Side-chain swaps in a nanobody designed against a transposase InsH domain

The site posed a problem of fitting a largely nonpolar surface. On the target, a transposase InsH N-terminal domain-containing protein from Eubacteriales, helices and adjoining loops presented aromatic and aliphatic side chains alongside polar groups. A binder had to cover the former without stranding the latter away from water. All structures and binding effects described here came from a structure prediction model, and none was measured in the laboratory.

Target sequence: MSFVPNDVNNEQLSLFDSFTGLTEREQRVLSKSWAKPFAEIIFPAIDETPFAALYSIKSSRPNTPVNVLVGASVLQQLTNQSDDEINESLLFDIRYQYALHTTSFQEQPLSDRSLGRFRARCNAYYDETGVDLLHDAVMSLL

Starting nanobody sequence: QVQLVESGGGLVQPGRSLRLSCAASGYDISIFKMAWYRQAPGKQRELVASINSTGRTNYADSVKGRFTISRDNGKNTVYLQMNSLKPEDTAVYYCNVEIIDYWGQGTQVTVSS

This is the structural model for those sequences.
């Protein structure tokens, strides 16, 4: 069995999915948007493996999955949005949620500080090694 | 599915101009990087020009200063303005959505006396 039972005190909260709650018309409009090919081709192509180096000995794990952080950075580059703008888009725009595979999350995973902390961690790694993990990951997808 | 349809190719004399269009249907492509490639007979396909969603462009050295890529997101269309055409520009020109690797059928450009 690949799933975990829900909290005994809450009904179905862990089964929320904002895409399946859309009407058929809304699903069709979303499926014609840029979010569809992003979700199906770009997001799955994100390689999280190089980022393991950021979270080695004595490093904290990110609260947000690395593929979502990288995917948001790709979207940010594609759309020329600020951190605040991309955070609002993920919170309120189902196209962004669909593109980043977050329609099933109870809460959207990007906080105000998530991208900034992630970049700071990548910058520290660059200062030590000369390797720009985020730039390389984003540019390899662009 | 995205469908890309190129148009605007033809036979022209050296030194003349052509404008290629690439119309996309099926998906909104406004956030994606778009590119023109070309392939001459017996040669490998090569990048000609690219343009990202914010209008930043990149060009092959062989076409810099002569070709201009542009996009109109309201029409879901990308253009290639080709000035000062040379016989070496003779090729099939293809439109491409780079990050998701969708391609058009191509349009022939022939530059000949």
């Amino acid at each position: 069995m690949s799933f975990v039972p829900n909290d005994v005190n809450n009904e179905q909260l862990s089964l929320f999915d904002s895409f399946t709650g859309l009407t058929e018309r809304e699903q069709r409009v979303l499926s014609k948007s840029w979010a569809k090919p992003f979700a199906e081709i770009i997001f799955p192509a994100i390689d999280e493996t190089p980022f393991a180096a950021l979270y080695s000995i004595k490093s904290s794990r990110p609260n947000t999955p690395v593929n979502v952080l990288v995917g948001a950075s790709v979207l940010q580059q594609l759309t020329n949005q600020s951190d605040d703008e991309i955070n609002e888009s993920l919170l309120f725009d189902i196209r962004y949620q669909y593109a980043l595979h977050t329609t099933s999350f109870q809460e959207q995973p990007l906080s105000d500080r998530s991208l900034g902390r992630f970049r700071a961690r990548c910058n520290a790694y660059y200062d030590e090694t000369g390797v720009d993990l985020l730039h390389d990951a984003v540019m390899s997808l662009l | 599915q995205v469908q890309l349809v190129e148009s605007g190719g033809g036979l022209v004399q050296p030194g003349r101009s052509l404008r290629l269009s690439c119309a996309a249907s099926g998906y909104d492509i406004s956030i994606f990087k778009m590119a023109w490639y070309r392939q001459a007979p017996g040669k490998q396909r090569e990048l000609v020009a690219s343009i990202n969603s914010t209008g930043r462009t990149n060009y092959a050295d062989s076409v810099k200063g002569r070709f201009t890529i542009s996009r109109d997101n309201g029409k879901n269309t990308v253009y290639l303005q080709m000035n000062s055409l040379k016989p070496e520009d003779t090729a099939v020109y293809y439109c491409n959505v780079e990050i998701i690797d969708y391609w058009g059928q191509g349009t022939q450009v022939t530059v000949s006396s």

Residues were numbered sequentially along each chain, not by an antibody scheme. Every swap was made in the binder, and each mutant was built on and compared with the running best, initially the starting design.

The first mutant, phenylalanine 32 to valine in CDR1 with serine 53 to phenylalanine in CDR2, was predicted to bind far more weakly. Binder Phe32 had rested against target Trp34, Pro37 and Ile42, while binder Ser53 had hydrogen-bonded to the backbone of target Leu78. The mutant could not be placed reliably on the target. Losing the ring, losing the hydroxyl or crowding position 53 could each have been responsible.

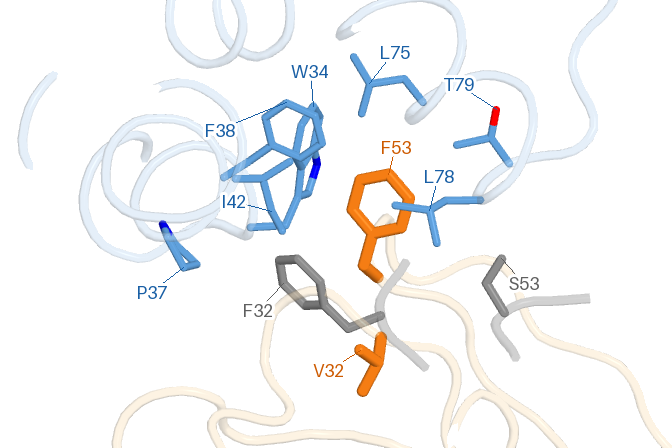
Phenylalanine 32 to valine and serine 53 to phenylalanine near target Trp34, Pro37 and Leu78, with old side chains gray, new ones orange and target residues blue. Here and below, any dashes link polar atoms that lie close in one sampled model; the discussion ignores those that don't recur across predictions.

Phenylalanine 32 to tyrosine was predicted to strengthen binding greatly. The ring stayed against target Trp34 and Pro37 and exchanged Ile42 for Leu78, while the residue gained hydrogen bonds to the backbone of target Trp34 and Phe38. Tyrosine can offer a polar partner within a nonpolar patch, though the contacts did not establish whether those bonds or the shifted packing mattered more. This mutant became the running best.

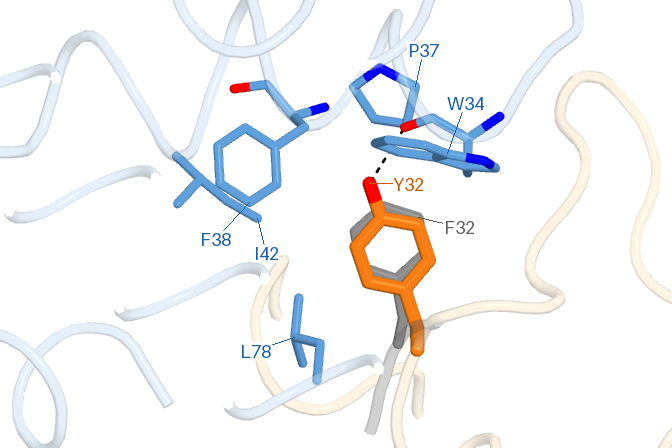
Phenylalanine 32 to tyrosine among target Trp34, Pro37, Phe38, Ile42 and Leu78.

Isoleucine 100 to leucine, in CDR3, gave a mutant predicted to bind more tightly. Isoleucine had touched target Pro37, Ile41 and Ile42, whereas leucine touched only Pro37 and Ile42, so added contact did not explain the gain. Leucine branches farther from the backbone and may have fitted this surface more comfortably. Leu100 joined Tyr32 in the running best.

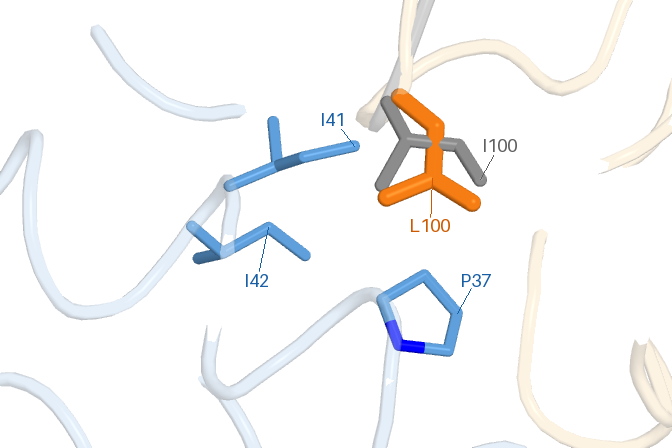
Isoleucine 100 to leucine beside target Pro37, Ile41 and Ile42.

Combining isoleucine 31 to lysine with tyrosine 32 to phenylalanine made binding much less likely, by the model. Binder Ile31, in CDR1, had lain against target Trp34 and Thr79, and the mutant had no dependable pose. Because phenylalanine at 32 had supported an interface in the starting design, suspicion fell on the charged lysine, but the swaps were not separated.

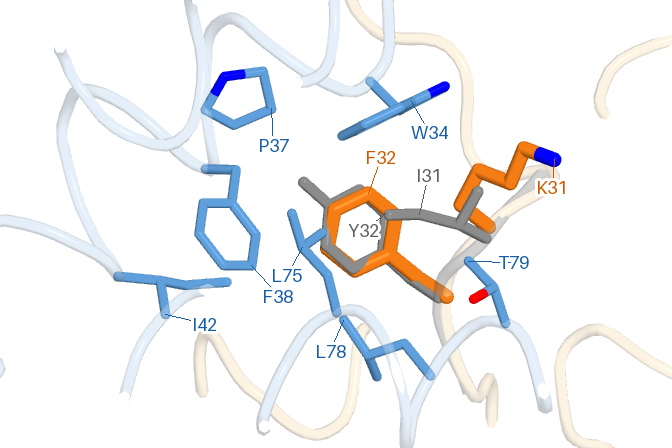
Isoleucine 31 to lysine and tyrosine 32 to phenylalanine, overlaid on the earlier pose near target Trp34, Phe38 and Thr79.

Isoleucine 31 to serine, on its own, was predicted to weaken binding severely. The model again found no convincing arrangement. A small polar side chain probably could not replace the nonpolar cover that isoleucine gave target Trp34 and Thr79.

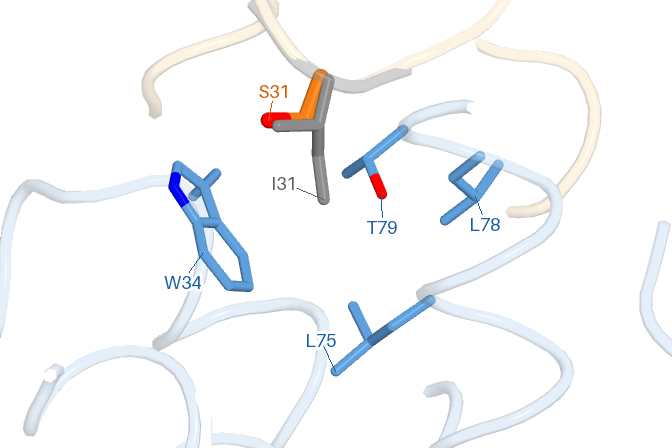
Isoleucine 31 to serine, overlaid on the earlier pose near target Trp34, Leu78 and Thr79.

With threonine 54 to histidine, in CDR2, the nanobody was predicted to bind more weakly. Threonine had only grazed target Thr79 and Asn80. Histidine settled against both and hydrogen-bonded to the Thr79 backbone, so the contacts did not account for the loss. The cost of removing water from the polar ring may have outweighed them. Thr54 stayed.

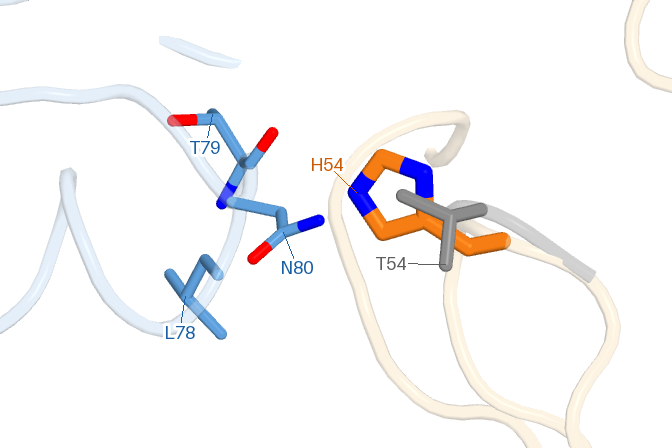
Threonine 54 to histidine beside target Leu78, Thr79 and Asn80.

The mutant pairing aspartate 28 to tyrosine, in CDR1, with threonine 54 to tryptophan was less likely to bind, by the model. Binder position 28 kept its backbone hydrogen bonds to the backbone of target Lys32 and Trp34, which need no particular side chain, but lost contact with target Ser33. Tryptophan leaned on target Thr79 and Asn80. Either swap could have caused the decline, and neither was kept.

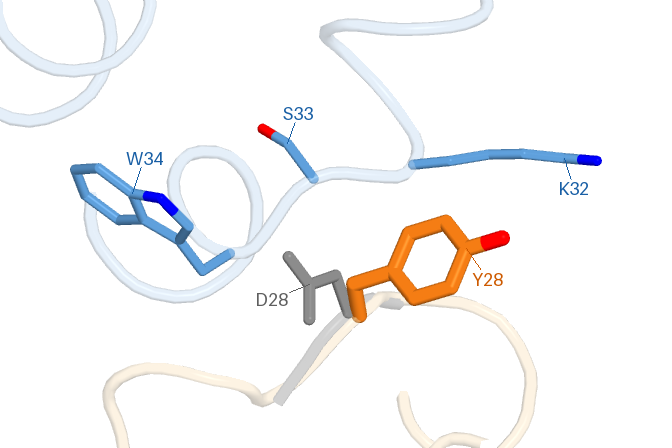
Aspartate 28 to tyrosine beside target Lys32, Ser33 and Trp34.

Tyrosine 32 to methionine together with serine 53 to glutamine was predicted to weaken binding sharply. No trustworthy pose emerged. Flexible methionine may have been a poor substitute for a ring against target Trp34 and Pro37, and glutamine may have been too long to reproduce serine's bond to the target Leu78 backbone.

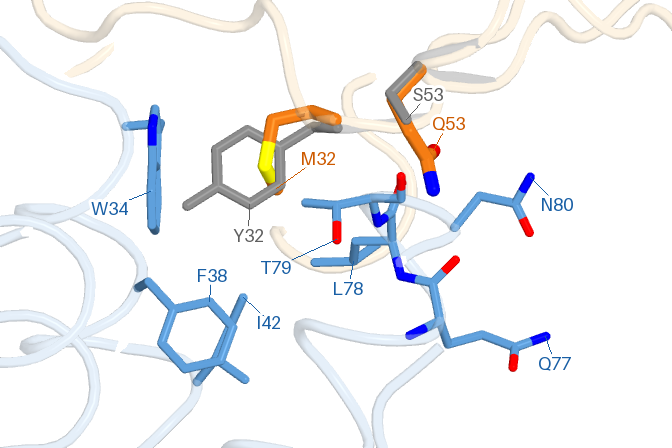
Tyrosine 32 to methionine and serine 53 to glutamine, overlaid on the earlier pose near target Trp34, Phe38 and Leu78.

For leucine 100 to valine, the prediction was weaker binding. Valine touched target Ile41 and Ile42 but no longer reached Pro37, which both leucine and isoleucine had contacted. The shorter side chain probably left part of that patch uncovered, and Leu100 was retained.

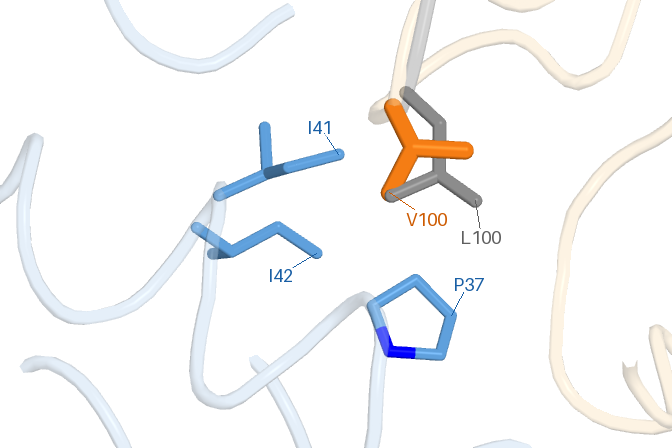
Leucine 100 to valine beside target Pro37, Ile41 and Ile42.

Tyrosine 102 to valine, in CDR3, left predicted binding essentially unchanged. Tyrosine had lain against target Ile41, whereas valine made no lasting contact with the target. That contact therefore appeared to contribute little, and the running best stood.

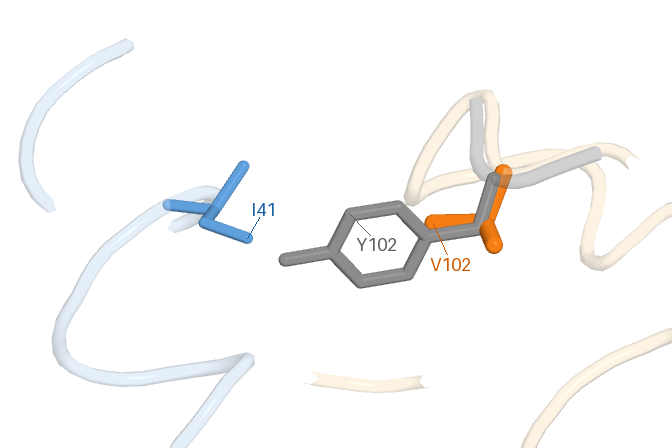
Tyrosine 102 to valine near target Ile41.

A mutant carrying tyrosine 32 to lysine and serine 53 to proline was far less likely to bind, by the model, and its placement was uncertain. Lysine would have brought a charge to the nonpolar patch of target Trp34, Pro37 and Leu78, while proline removed the serine hydroxyl and constrained CDR2. As positions 32 and 53 again changed together, their contributions remained unresolved.

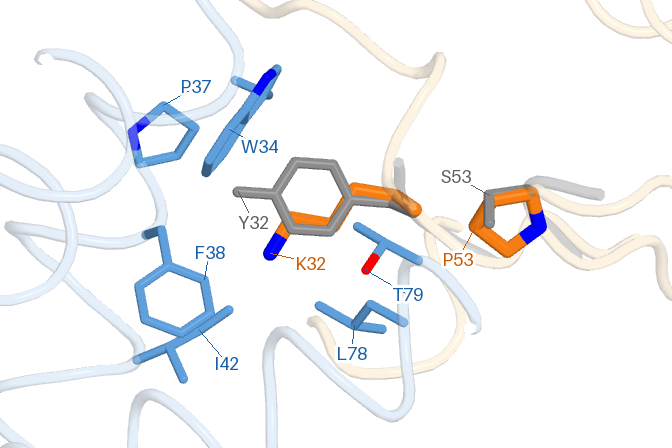
Tyrosine 32 to lysine and serine 53 to proline, overlaid on the earlier pose near target Trp34, Pro37 and Leu78.

Threonine 54 to tyrosine combined with tyrosine 102 to phenylalanine was predicted to strengthen binding. Binder Tyr54 lay against target Thr79 and Asn80, which threonine had scarcely reached, and binder Phe102 preserved the contact with target Ile41. Elsewhere, binder Tyr27 lost touch with target Ser31. Fuller packing at 54 may have helped, but histidine and tryptophan had reached the same residues in mutants that fared worse, and neither swap could be credited alone. Both passed into the running best.

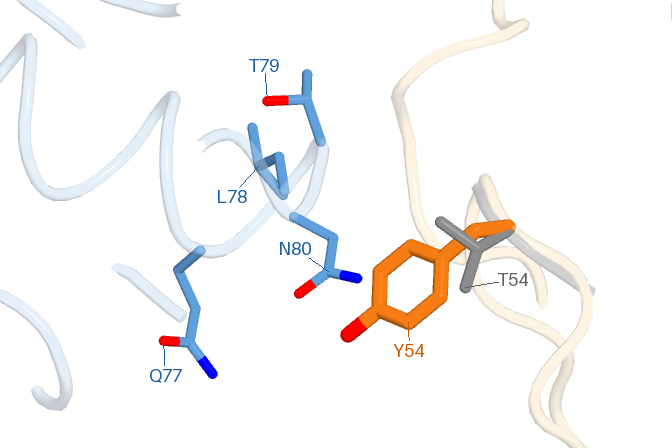
Threonine 54 to tyrosine beside target Gln77, Leu78, Thr79 and Asn80.

After isoleucine 99 to leucine, in CDR3, the nanobody was predicted to bind about as tightly as before. The side chain stayed on target Ile42 and Leu141 but traded Leu142 for Leu78, and binder Glu98 picked up contact with Leu142. This nonpolar patch seemed to accept either isomer. Ile99 remained in place.

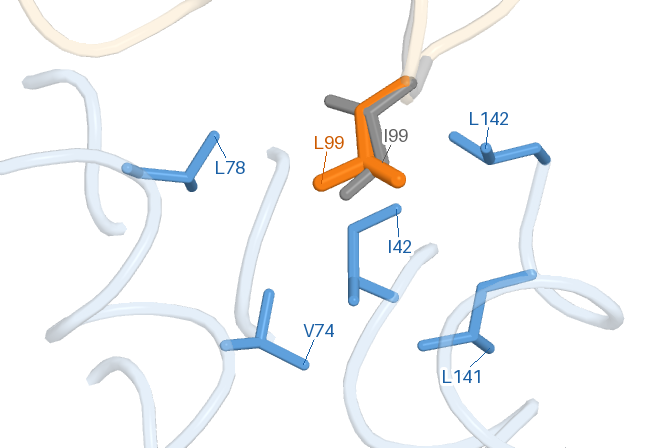
Isoleucine 99 to leucine among target Ile42, Leu78, Leu141 and Leu142.

Swapping tyrosine 32 to proline and leucine 100 to methionine was predicted to weaken binding drastically. The model could not settle on a pose. Proline removed the aromatic ring and may have distorted CDR1, while methionine replaced a leucine that now touched target Pro37, Ile41 and Ile42. Whether methionine alone would have been tolerated was not determined.

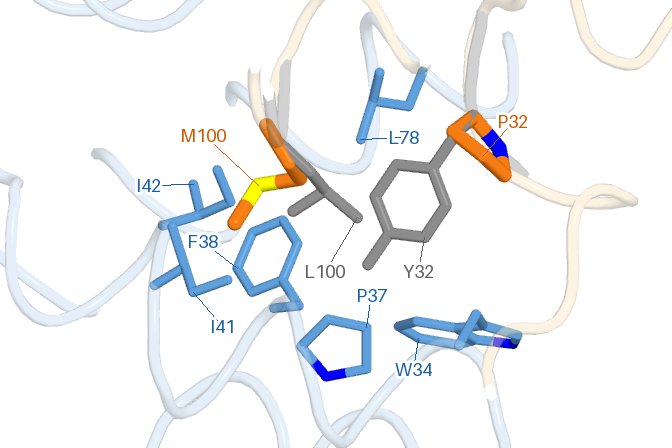
Tyrosine 32 to proline and leucine 100 to methionine, overlaid on the earlier pose near target Trp34, Pro37 and Ile42.

Aspartate 28 to leucine with isoleucine 31 to phenylalanine produced a mutant predicted to bind much more weakly. No reliable interface was obtained. Phenylalanine may have been too bulky for isoleucine's place against target Trp34 and Thr79, or losing aspartate may have unsettled the stretch of CDR1 that paired with the target backbone.

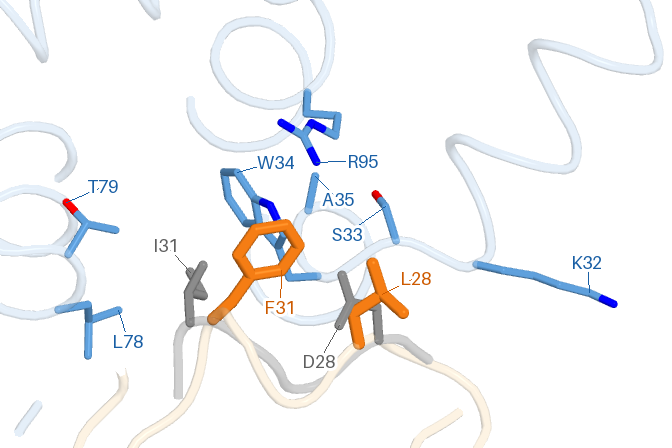
Aspartate 28 to leucine and isoleucine 31 to phenylalanine, overlaid on the earlier pose near target Lys32, Ser33, Trp34 and Thr79.

Glycine 26 to serine, in CDR1, made binding neither more nor less likely, by the model. Both residues merely brushed target Lys32, consistent with a peripheral position that had room for a small side chain. The swap was not carried forward.

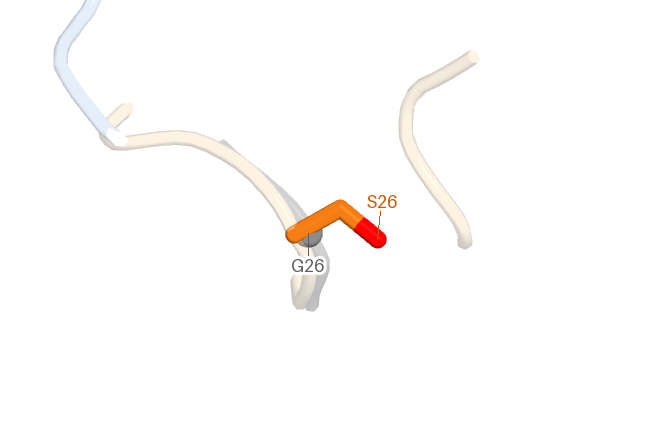
Glycine 26 to serine, with no target residue close enough to be drawn.

Tyrosine 32 to phenylalanine, made alone, had little effect on predicted binding. The hydrogen bonds to the backbone of target Trp34 and Phe38 disappeared, but the ring remained against Trp34, Pro37 and Leu78. The hydroxyl thus seemed dispensable here, despite tyrosine's large advantage in the starting design. The swaps adopted since may have helped hold the ring against Leu78, which the original phenylalanine had not contacted. Tyr32 was kept.

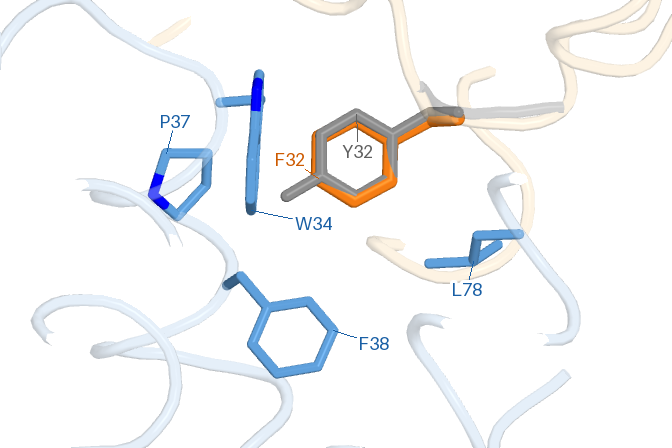
Tyrosine 32 to phenylalanine beside target Trp34, Pro37, Phe38 and Leu78.

The best design overall carried phenylalanine 32 to tyrosine, threonine 54 to tyrosine, isoleucine 100 to leucine and tyrosine 102 to phenylalanine. It was predicted to bind far more tightly than the starting nanobody, with a confidently modelled interface.

Final nanobody sequence: QVQLVESGGGLVQPGRSLRLSCAASGYDISIYKMAWYRQAPGKQRELVASINSYGRTNYADSVKGRFTISRDNGKNTVYLQMNSLKPEDTAVYYCNVEILDFWGQGTQVTVSS

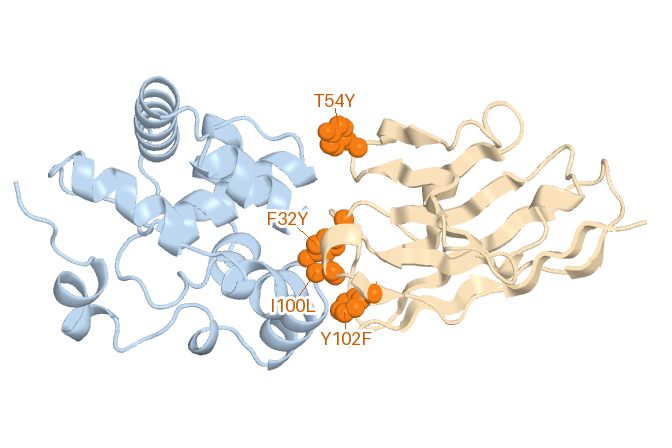
The whole final complex, with the target pale blue, the binder pale orange and side chains that differ from the start as orange spheres.

For this target, the predictions favored a nonpolar core of well-fitted side chains. In CDR1, that meant isoleucine at 31 against target Trp34 and Thr79, and an aromatic ring at 32 against Trp34, Pro37 and Leu78, with tyrosine the safer choice across backgrounds. In CDR3, it meant isoleucine or leucine at 99 against target Ile42 and Leu141, and leucine at 100 across Pro37, Ile41 and Ile42. Around this core, binder Tyr27 lay along target Lys32, Lys36 and Pro37, while binder Asp28 and Ser53 bonded to the target backbone, although none of these was varied alone. Tyr54 and Phe102 were favored as a pair, and positions 26 and 102 tolerated the swaps tried singly. The predictions argued against serine at 31, histidine at 54 and valine at 100, and, on evidence from paired swaps only, against charge or extra bulk at 31, a nonaromatic residue at 32, and replacing Asp28 or Ser53.